The target is an HTH hxlR-type domain-containing protein from Candidatus Aenigmatarchaeota archaeon, possibly one domain of a longer chain. Proteins of the HxlR type are generally DNA-binding transcription regulators. All structures and binding changes described here were computed by a model; none was measured.

Target sequence: MRSESSKLISKMARIFGNETSLKIILSLENGKKYSFNDLKKICNACSPSVNYSLIVLLKNGVVKRIEVSGKTKRVYYELTDYGKECLKIIKKFFSIHKIR

The site posed a mixed chemical problem. Phe36, Leu54, Ile55 and Leu58 offered a greasy surface, with Tyr52 and Pro48 beside it. Around them stood positive charges: Arg14, Lys59, Arg65 and Lys73. A binder had to cover the first group without neglecting the second.

The starting binder was a nanobody, numbered here sequentially along its chain. In its modelled complex, Val33 in CDR1 and Ile100 in CDR3 covered greasy residues, while Asp58 in CDR2 and Asp108 in CDR3 paired with Arg14 and Lys59 of the target. Each step below edited the baseline, meaning the best design so far, and an edit was kept only if the prediction improved.

Starting binder sequence: DVQLVESGGGLVQAGGSLGLSCAASGTTSKTAVMGWYRQAPGKQREMVATSGSNGRTDYADSAKGRFTISRDNAKNTVYLQMNSLKPEDTAVYYCNYTYIDDDGNYYDYWGQGTQVTVSS

This is the structural model for those sequences.
């Protein structure tokens, strides 16, 4: 297997091989934006798991951080264009299983 | 602020071994994800290995079976044991320290890098 293909396989496993990461991607569908605390609640996961998975998704370009100025600084997370493509893959997998 | 000090790099013959370490000091976090990245000349920086505070580790495909990441949370230190080194492992190795605080702020710190050169 070529070196570039091995790197892509490893990246796929990193993004899709973690349940909390998949839940985060799914939660951000349709242009939704969530704070870190929202993601913890939605994923029903402890801080270390959400922290780890969110960092993985940020580092792999799946999500991006949005900082909104105001009386208090607010930080939200949303899918990148790449992240929207990752979501399509997950949805296709769900689609295959529901067709039965 | 977090300060990162890498050590352990150097010149080694192919098939040899090196151990890298990275100590974090300052305003550290117990939830930090620590890791090692590398950059060879003319290439993009790539992940080598990461260690989460939740006990999860991750490796690049090129590192699996040869490299081992470990951490000492009491010392805020992460280690990378590199065995069976190949000339393709030649790169500057960077320590990374990343966390999200209770307010959702993202902190991403990088070391200055340590050179690893593997001669054929």
């Amino acid at each position: 297997m070529r070196s570039e293909s091995s790197k892509l396989i490893s990246k796929m496993a990193r993004i899709f091989g973690n349940e909390t990461s998949l839940k985060i991607i799914l939660s951000l569908e349709n242009g939704k934006k969530y704070s870190f605390n929202d993601l913890k609640k939605i994923c029903n996961a402890c801080s270390p798991s959400v922290n780890y998975s969110l960092i993985v998704l940020l580092k792999n370009g799946v999500v991006k951080r949005i900082e909104v100025s105001g009386k208090t600084k607010r930080v939200y997370y949303e899918l990148t264009d790449y992240g929207k493509e990752c979501l399509k893959i997950i949805k296709k997998f769900f689609s295959i299983h529901k067709i039965r | 602020d977090v300060q990162l000090v890498e050590s352990g790099g150097g010149l080694v013959q192919a098939g040899g071994s090196l151990g890298l370490s990275c100590a974090a000091s300052g305003t550290t976090s117990k939830t930090a994800v620590m890791g090692w990245y590398r950059q060879a000349p003319g290439k993009q920086r790539e992940m080598v290995a990461t260690s989460g505070s939740n006990g999860r580790t991750d490796y690049a495909d090129s590192a699996k079976g040869r490299f081992t990441i470990s951490r000492d949370n009491a010392k805020n230190t992460v280690y990378l044991q590199m065995n069976s080194l190949k000339p393709e492992d030649t790169a500057v190795y960077y320590c990374n320290y990343t966390y999200i605080d209770d307010d959702g702020n993202y902190y991403d710190y990088w070391g200055q890098g340590t050179q690893v050169t593997v001669s054929s």

## Step 1: D58N

Asp58, in CDR2, packed against the target's Arg14 and formed a salt bridge with it. The edit swapped its acid for a neutral amide of nearly the same size.

Following D58N, the complex with the target was predicted to be less stable, so the baseline stayed as it was. Asn58 still packed on Arg14 and gained a hydrogen bond to the target's Tyr52, but the salt bridge was gone, and the binder's Asn54 lost its contact with Pro48. The missing charge pair was a candidate reason, not a proven one.

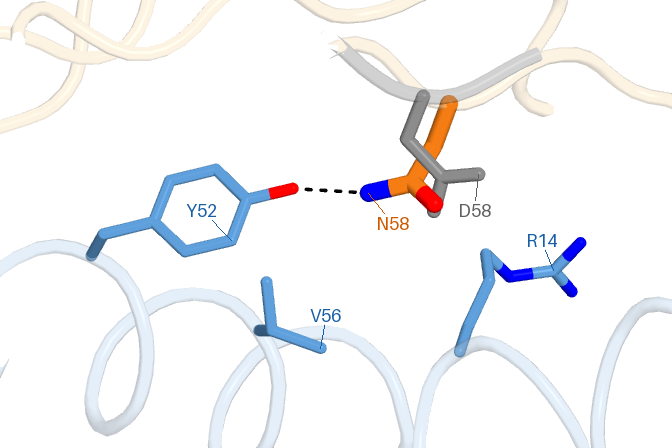
D58N in close-up, with the old side chain gray, the new one orange and the target's Arg14, Tyr52 and Val56 blue. Throughout, dashed lines are the polar contacts of just the one model drawn; a bond that most other predictions lack is treated as absent in the text.

## Step 2: Y106Q

Tyr106, late in CDR3, lay against the target's Leu58 and Arg65. The edit replaced its aromatic ring with a flexible, polar side chain.

The predicted verdict on Y106Q was destabilizing for binding, and the baseline did not change. Gln106 kept only slight contact with Leu58 and Arg65, and the binder's Asp108 lost its salt bridge with Lys59. New contacts from Thr31, Tyr37 and the backbone of Gly104 did not make up the difference. Probably a polar chain was a poor substitute for an aromatic ring beside leucine.

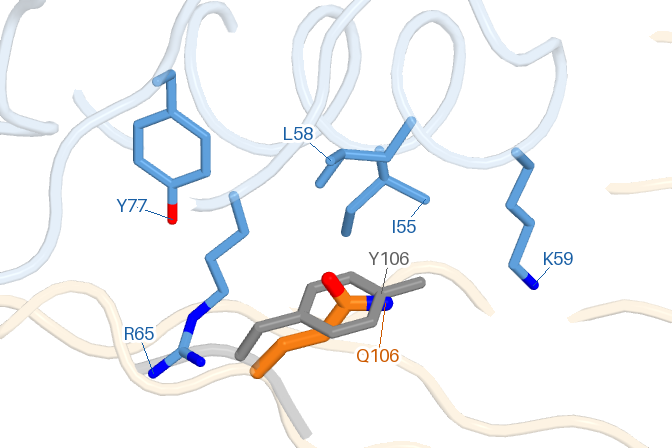
Y106Q, shown with the target's Ile55, Leu58, Lys59, Arg65 and Tyr77.

## Step 3: D58G

This edit returned to Asp58, still paired with the target's Arg14, and removed the side chain altogether.

From what the model said, D58G likely had no effect on binding, and the baseline was kept. Gly58 made only slight contact with Tyr52, and the salt bridge vanished, as it had with asparagine. Loss of that charge pair therefore cannot by itself account for the poorer prediction for D58N. The contacts do not show why the two edits differed.

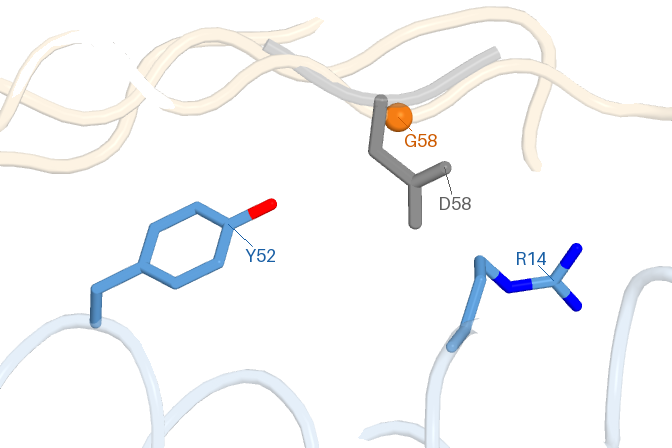
D58G, shown with the target's Arg14 and Tyr52.

## Step 4: T98A

Thr98, in CDR3, packed on the target's Ile55 and Lys59 and hydrogen-bonded to Lys59. Alanine would keep a small side chain but give up the hydroxyl.

Next to the baseline, the T98A variant was predicted to bind the target better, and it became the new baseline. Ala98 still packed on Ile55. The hydrogen bond was lost, but the binder's Tyr37 now packed on Lys59, Tyr106 reached Ile55 while leaving Arg65, and Arg56 hydrogen-bonded to Asn18. Asn54 lost its contact with Tyr52. A small, nonpolar side chain probably suited the surface at Ile55.

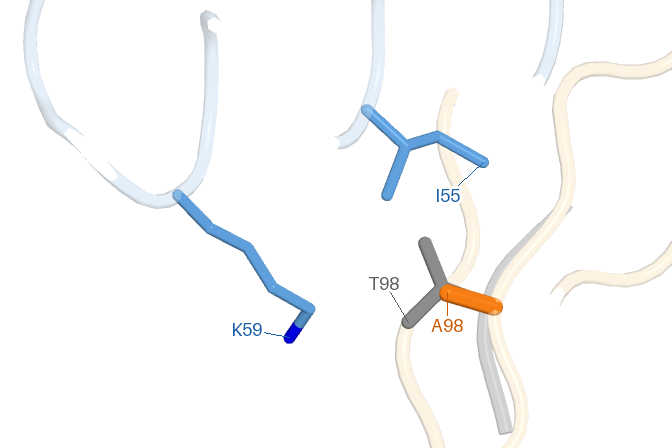
T98A, shown with the target's Ile55 and Lys59.

## Step 5: Y106F

In the new baseline, Tyr106 packed on the target's Ile55 and Leu58. Phenylalanine would keep the ring and drop only the hydroxyl, a clean test of which part mattered.

Against the target, the Y106F form was predicted to perform on a par with the baseline, which was retained. Phe106 packed on the same two residues. The hydroxyl therefore seemed dispensable here, with the ring supplying the useful contact.

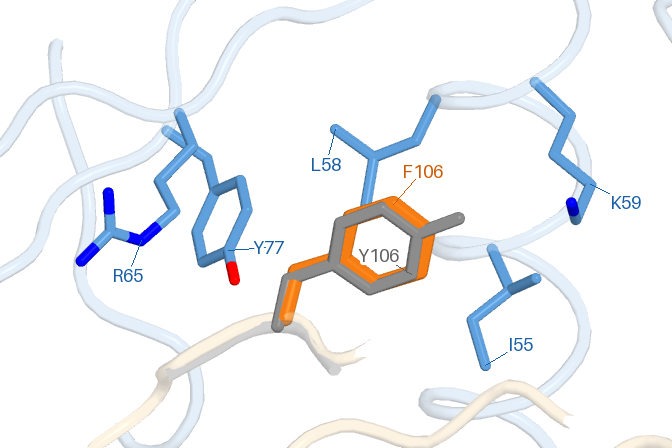
Y106F, shown with the target's Ile55, Leu58, Lys59, Arg65 and Tyr77.

## Step 6: T50S

Thr50, in CDR2, hydrogen-bonded to the target's Tyr52. Serine would lose a methyl group and keep the hydroxyl.

Following T50S, the complex was predicted to be equally stable, and the baseline stood. Ser50 made the same hydrogen bond to Tyr52. The retained hydroxyl probably explains the lack of change.

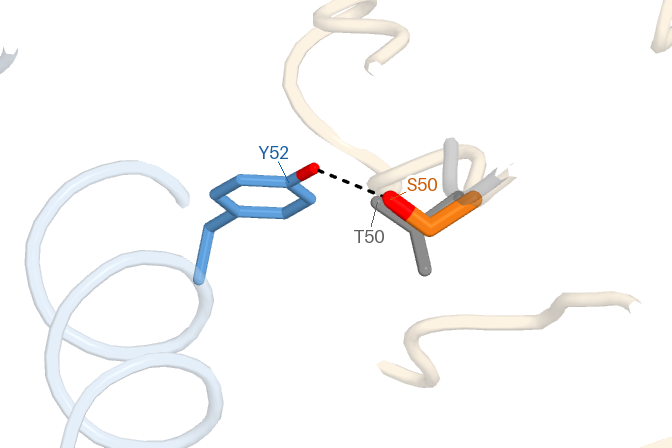
T50S, shown with the target's Tyr52.

## Step 7: Y106H

Tyr106 still packed on the target's Ile55 and Leu58. Histidine also carries a ring, but a smaller and more polar one.

The predicted verdict on Y106H was destabilizing for binding, so the edit was dropped. His106 held on to Leu58 but lost Ile55. Elsewhere, Asn54 regained contact with Tyr52, and Arg56 lost its hydrogen bond to Asn18. Having a ring was apparently not enough; a larger, less polar one seemed to suit these greasy neighbours better.

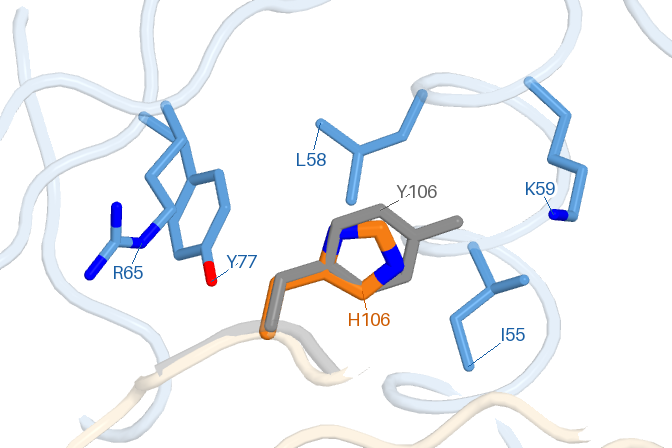
Y106H, shown with the target's Ile55, Leu58, Lys59, Arg65 and Tyr77.

## Step 8: T31L, V33M, I100S and G104Q

Four edits arrived together. In CDR1, Thr31 hydrogen-bonded to the target's Asn51, and Val33 packed on Tyr52 and Ile55. In CDR3, Ile100 packed on Phe36, Leu54 and Ile55 and made a backbone hydrogen bond to Asn51, while Gly104 made one to Tyr77.

From what the model said, the combination likely diminished binding by a large margin, and the baseline was unchanged. Leu31 moved to Pro48, and Met33 kept Val33's partners. Gln104 found new contacts around Arg65 and Val75. Ser100 kept its backbone bond and added a hydrogen bond to Tyr77, but lost all three greasy partners. That loss may have weighed heavily, though the edits were not separated.

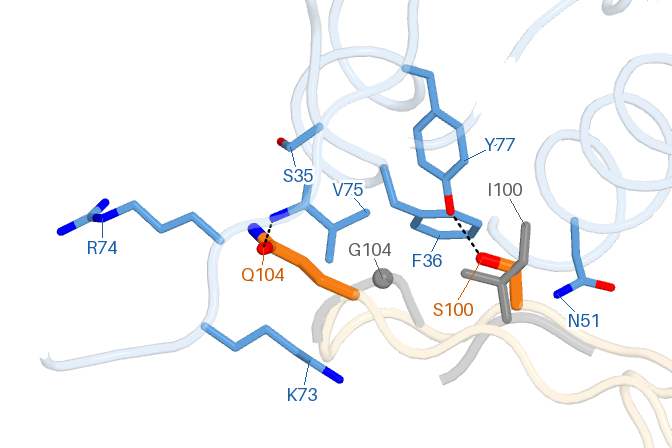
I100S and G104Q, shown with the target's Ser35, Phe36, Asn51, Lys73, Arg74, Val75 and Tyr77.

## Step 9: N54W

Asn54, in CDR2, packed on the target's Pro48. Tryptophan offered a far larger aromatic surface at the same place.

Next to the baseline, the N54W variant was predicted to bind the target equally well, so nothing was carried forward. Trp54 packed on Pro48 and on no additional residue. Extra size probably brought little because it found no new partner.

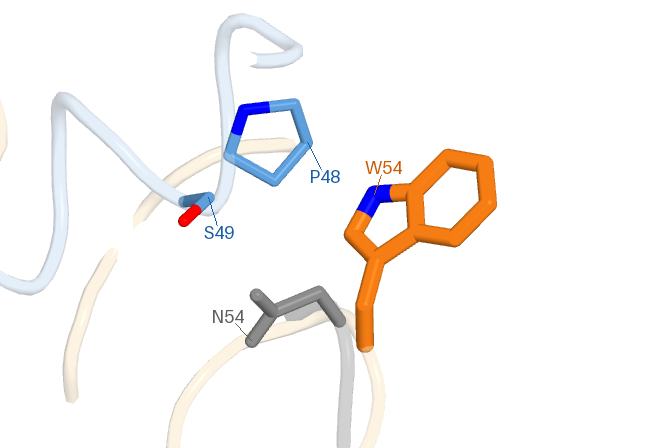
N54W, shown with the target's Pro48 and Ser49.

## Step 10: N96D

Asn96, in CDR3, hydrogen-bonded to the target's Lys59. Aspartate would put a negative charge beside that positive one.

Against the target, the N96D form was predicted to perform on a par with the baseline, which was kept. Asp96 did form a salt bridge with Lys59, but the backbone hydrogen bond from Ile100 to Asn51 disappeared. The gain and the loss may have cancelled.

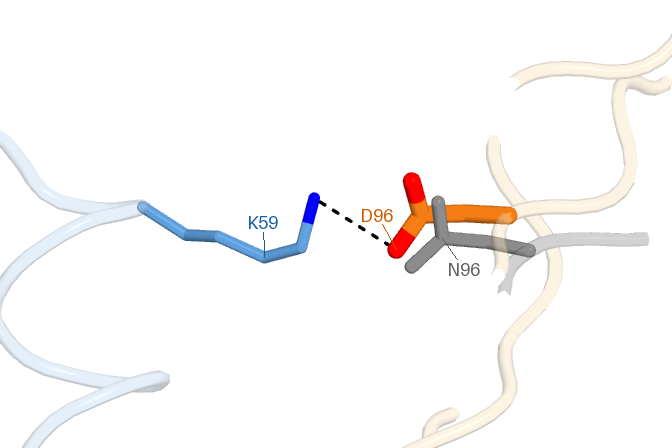
N96D, shown with the target's Lys59.

## Step 11: R56S, A98G, Y99F and Y106V

This group trimmed four side chains. Arg56, in CDR2, hydrogen-bonded to the target's Asn18 and Ser53 and packed on Asn18 and Tyr52. In CDR3, Ala98 packed on Ile55, Tyr99 lightly touched Asn51 and Ile55, and Tyr106 packed on Ile55 and Leu58.

Following these edits, the complex was predicted to be far less stable, and the baseline remained. The model could not place the variant reliably, so there were no new contacts to interpret. Less side-chain surface overall may have contributed, but no single edit can be blamed.

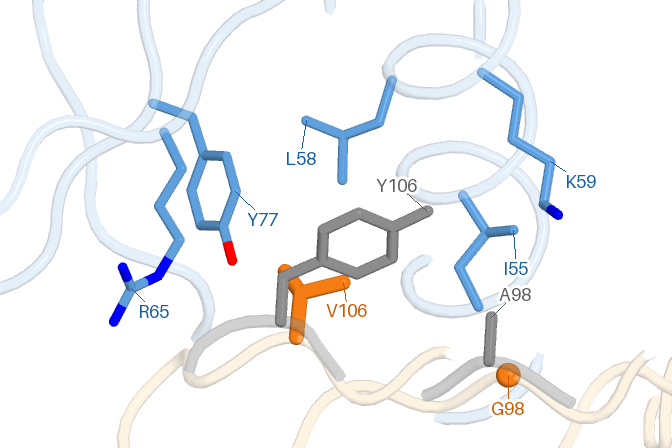
Y106V and A98G, shown with the target's Ile55, Leu58, Lys59, Arg65 and Tyr77.

## Step 12: N105D

Asn105, in CDR3, made only slight contact with the target's Arg65, Val75 and Tyr77. The edit gave it a negative charge with almost no change in size.

The predicted verdict on N105D was stabilizing for binding, and the edit joined the baseline. Asp105 formed salt bridges with both Arg65 and Lys73 and packed on Val75. Next to it, Tyr106 now packed on Tyr77 and made a backbone hydrogen bond to it. An acid facing two positive charges is the likely reason.

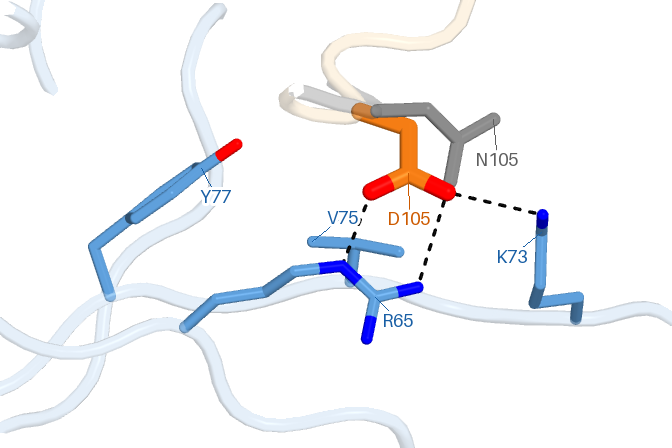
N105D, shown with the target's Arg65, Lys73, Val75 and Tyr77.

## Step 13: N96D, A98F, G104W and D105F

All four edits fell in CDR3. Asn96 hydrogen-bonded to the target's Lys59, Ala98 lightly touched Ile55 and Lys59, Gly104 made its backbone hydrogen bond to Tyr77, and Asp105 held its salt bridges with Arg65 and Lys73.

From what the model said, the combination likely diminished binding severely, and the baseline was kept. No trustworthy placement emerged. Three large aromatic side chains may have been hard to accommodate, and D105F also removed a useful charge, but the group does not separate these effects.

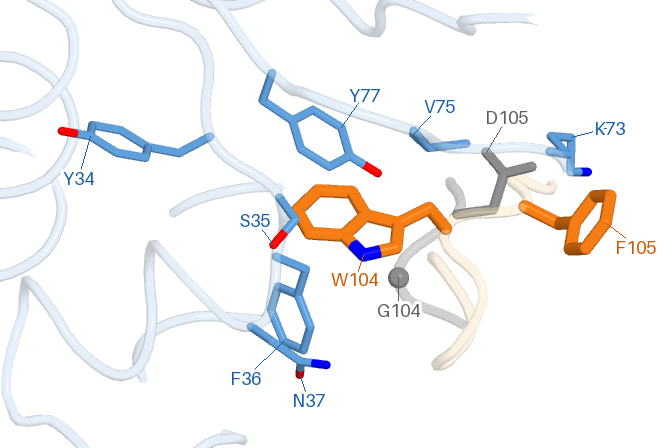
D105F and G104W, with the variant laid onto the earlier design's pose and the target's Tyr34, Ser35, Phe36, Asn37, Lys73, Val75 and Tyr77 drawn.

## Step 14: V33W, N96R, G104D and D108P

Val33 packed on the target's Tyr52 and Ile55. Asn96 hydrogen-bonded to Lys59, Asp108 formed a salt bridge with that same lysine, and Gly104 made its backbone bond to Tyr77.

Next to the baseline, this variant was predicted to bind the target far worse, and it was set aside. Its position on the target could not be modelled with confidence. N96R and D108P together replaced favourable charge near Lys59 with a like charge, a plausible contributor, though not an isolated one.

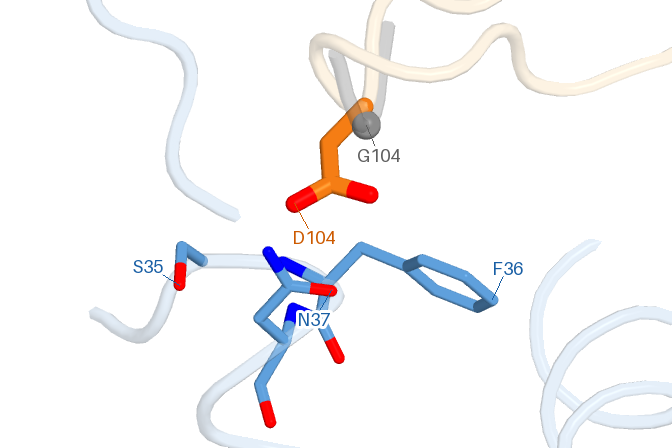
G104D, with the variant laid onto the earlier design's pose and the target's Ser35, Phe36 and Asn37 drawn.

## Step 15: N96E

Asn96 was edited alone again, its partner still the target's Lys59. Glutamate carries the same charge as aspartate on a longer side chain.

Against the target, the N96E form was predicted to perform far worse than the baseline, which did not change. Glu96 did make a salt bridge with Lys59. Thr31 exchanged its backbone hydrogen bond to Asn51 for a side-chain one, and Thr50 and Asp58 lost hydrogen bonds to Tyr52. These shifts do not clearly explain so large a drop.

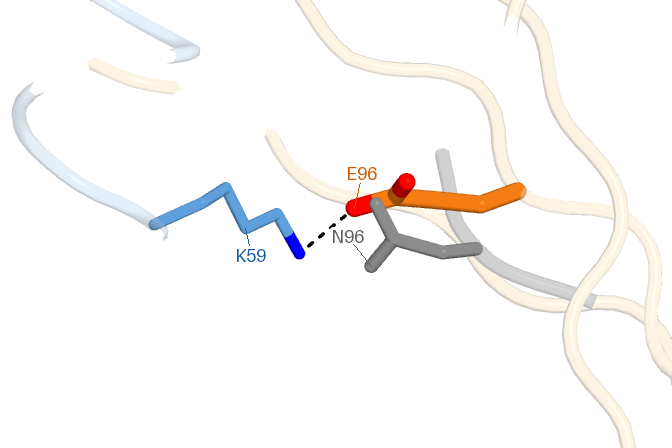
N96E, shown with the target's Lys59.

## Step 16: V33L

Val33, in CDR1, packed on the target's Tyr52 and Ile55. Leucine would be slightly larger and just as greasy.

Following V33L, the complex was predicted to be equally stable, and the baseline held. Leu33 packed on the same two residues. Asp58 regained its salt bridge with Arg14, while Thr31 and Thr50 each lost a hydrogen bond and Arg56 left Asn18. Similar greasy contact probably explains the similar prediction.

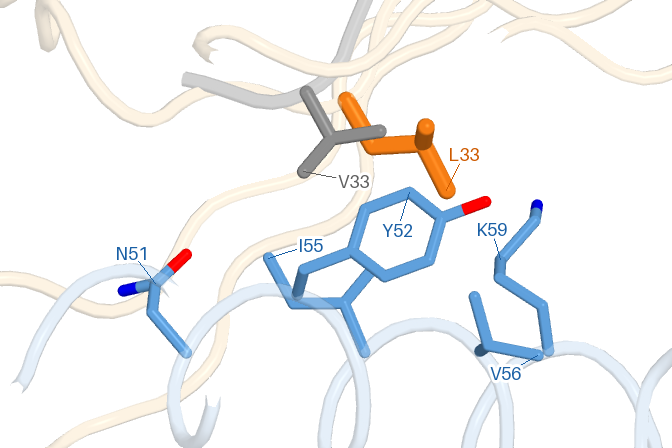
V33L, shown with the target's Asn51, Tyr52, Ile55, Val56 and Lys59.

## Step 17: V33L, D58N, D105N and Y106F

Val33 packed on the target's Tyr52 and Ile55. Asp58 now contacted Tyr52, with a hydrogen bond, and Asp105 bridged to Arg65 and Lys73. Tyr106 packed on Ile55, Leu58 and Tyr77 and made a backbone hydrogen bond to Tyr77.

The predicted verdict on the combination was destabilizing for binding, and the baseline was retained. Leu33 kept its partners and Asn58 its hydrogen bond. Asn105 kept only a hydrogen bond to Arg65, and Phe106 only its packing on Leu58. Loss of the acid at 105 was a likely contributor, but D58N was present too, so the cause stayed open.

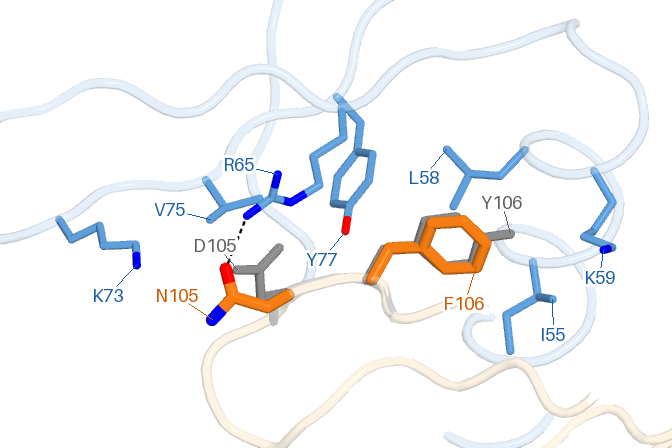
Y106F and D105N, shown with the target's Ile55, Leu58, Lys59, Arg65, Lys73, Val75 and Tyr77.

## Step 18: V33L, N54E, R56Y and Y106F

Val33 and Tyr106 had the same partners as in the previous step. In CDR2, Asn54 packed on the target's Pro48, and Arg56 packed on Asn18 and Tyr52.

From what the model said, the combination likely enhanced binding, and all four edits were carried forward. Glu54 hydrogen-bonded to Ser49. Tyr56 hydrogen-bonded to Ser47 and packed on Pro48 and Tyr52. Leu33 kept Ile55, and Phe106 kept Leu58 and Tyr77. Asp58 again bridged to Arg14, though Thr31 and Thr50 lost hydrogen bonds. V33L and Y106F had each looked neutral alone, Y106F in an earlier baseline, so the new CDR2 contacts are a reasonable but unisolated explanation.

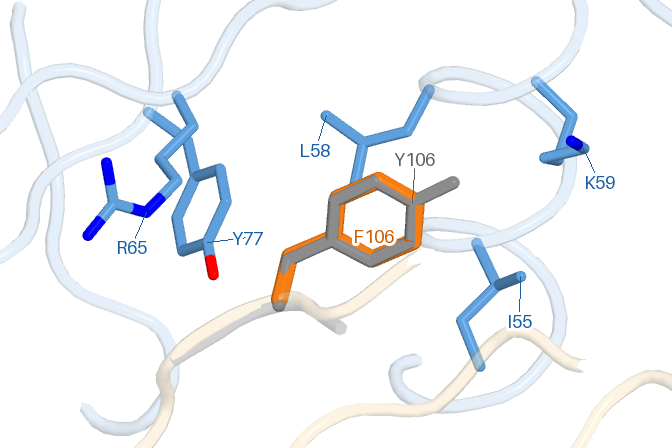
Y106F, shown with the target's Ile55, Leu58, Lys59, Arg65 and Tyr77.

## The resulting design and what this target wants

The design from step 18 was the best overall, and it was predicted to bind far better than the starting nanobody. It carried V33L, N54E, R56Y, T98A, N105D and Y106F.

Final binder sequence: DVQLVESGGGLVQAGGSLGLSCAASGTTSKTALMGWYRQAPGKQREMVATSGSEGYTDYADSAKGRFTISRDNAKNTVYLQMNSLKPEDTAVYYCNYAYIDDDGDFYDYWGQGTQVTVSS

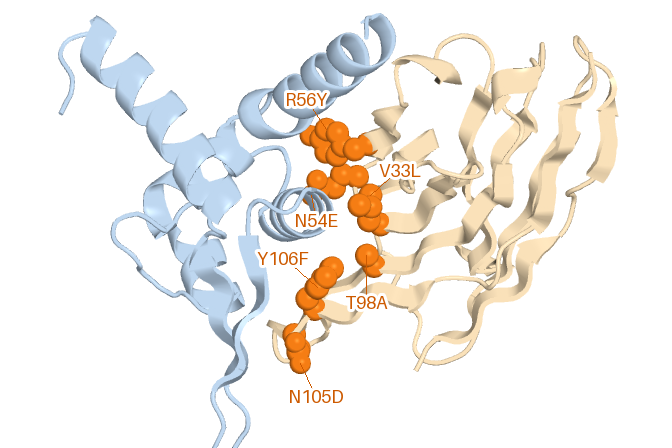
The whole final complex, with the target pale blue, the binder pale orange and the side chains that differ from the start shown as orange spheres.

The predictions favor a greasy centre with acids placed around it. At position 106, facing the target's Leu58, they favor a large aromatic: tyrosine and phenylalanine were equivalent when compared directly, while glutamine and histidine were worse. Position 33 accepted valine or leucine against Ile55. Position 98 favored small alanine over threonine. Ile100 covered Phe36, Leu54 and Ile55, and its one replacement, by serine, came in a group that fared badly, so keeping it is prudent rather than proven.

Among the charges, Asp105 has the clearest support, facing Arg65 and Lys73. Asp108 paired with Lys59 but was never tested alone. Position 58 is subtler: aspartate can pair with Arg14, yet glycine was equivalent and asparagine worse. Adding an acid is no guarantee either. At position 96, aspartate merely matched asparagine, and glutamate was far worse despite its salt bridge with Lys59.

In CDR2, a hydroxyl at position 50 was sufficient, and Glu54 with Tyr56 looks promising beside Ser47, Ser49, Pro48 and Tyr52, though that pair was tested only in company. Gly104 is best left alone for now: every group that replaced it was predicted to do far worse, even if none proves glycine essential. The predictions advise against polar side chains at 106, a longer acid at 96, and loading CDR3 with several bulky side chains at once.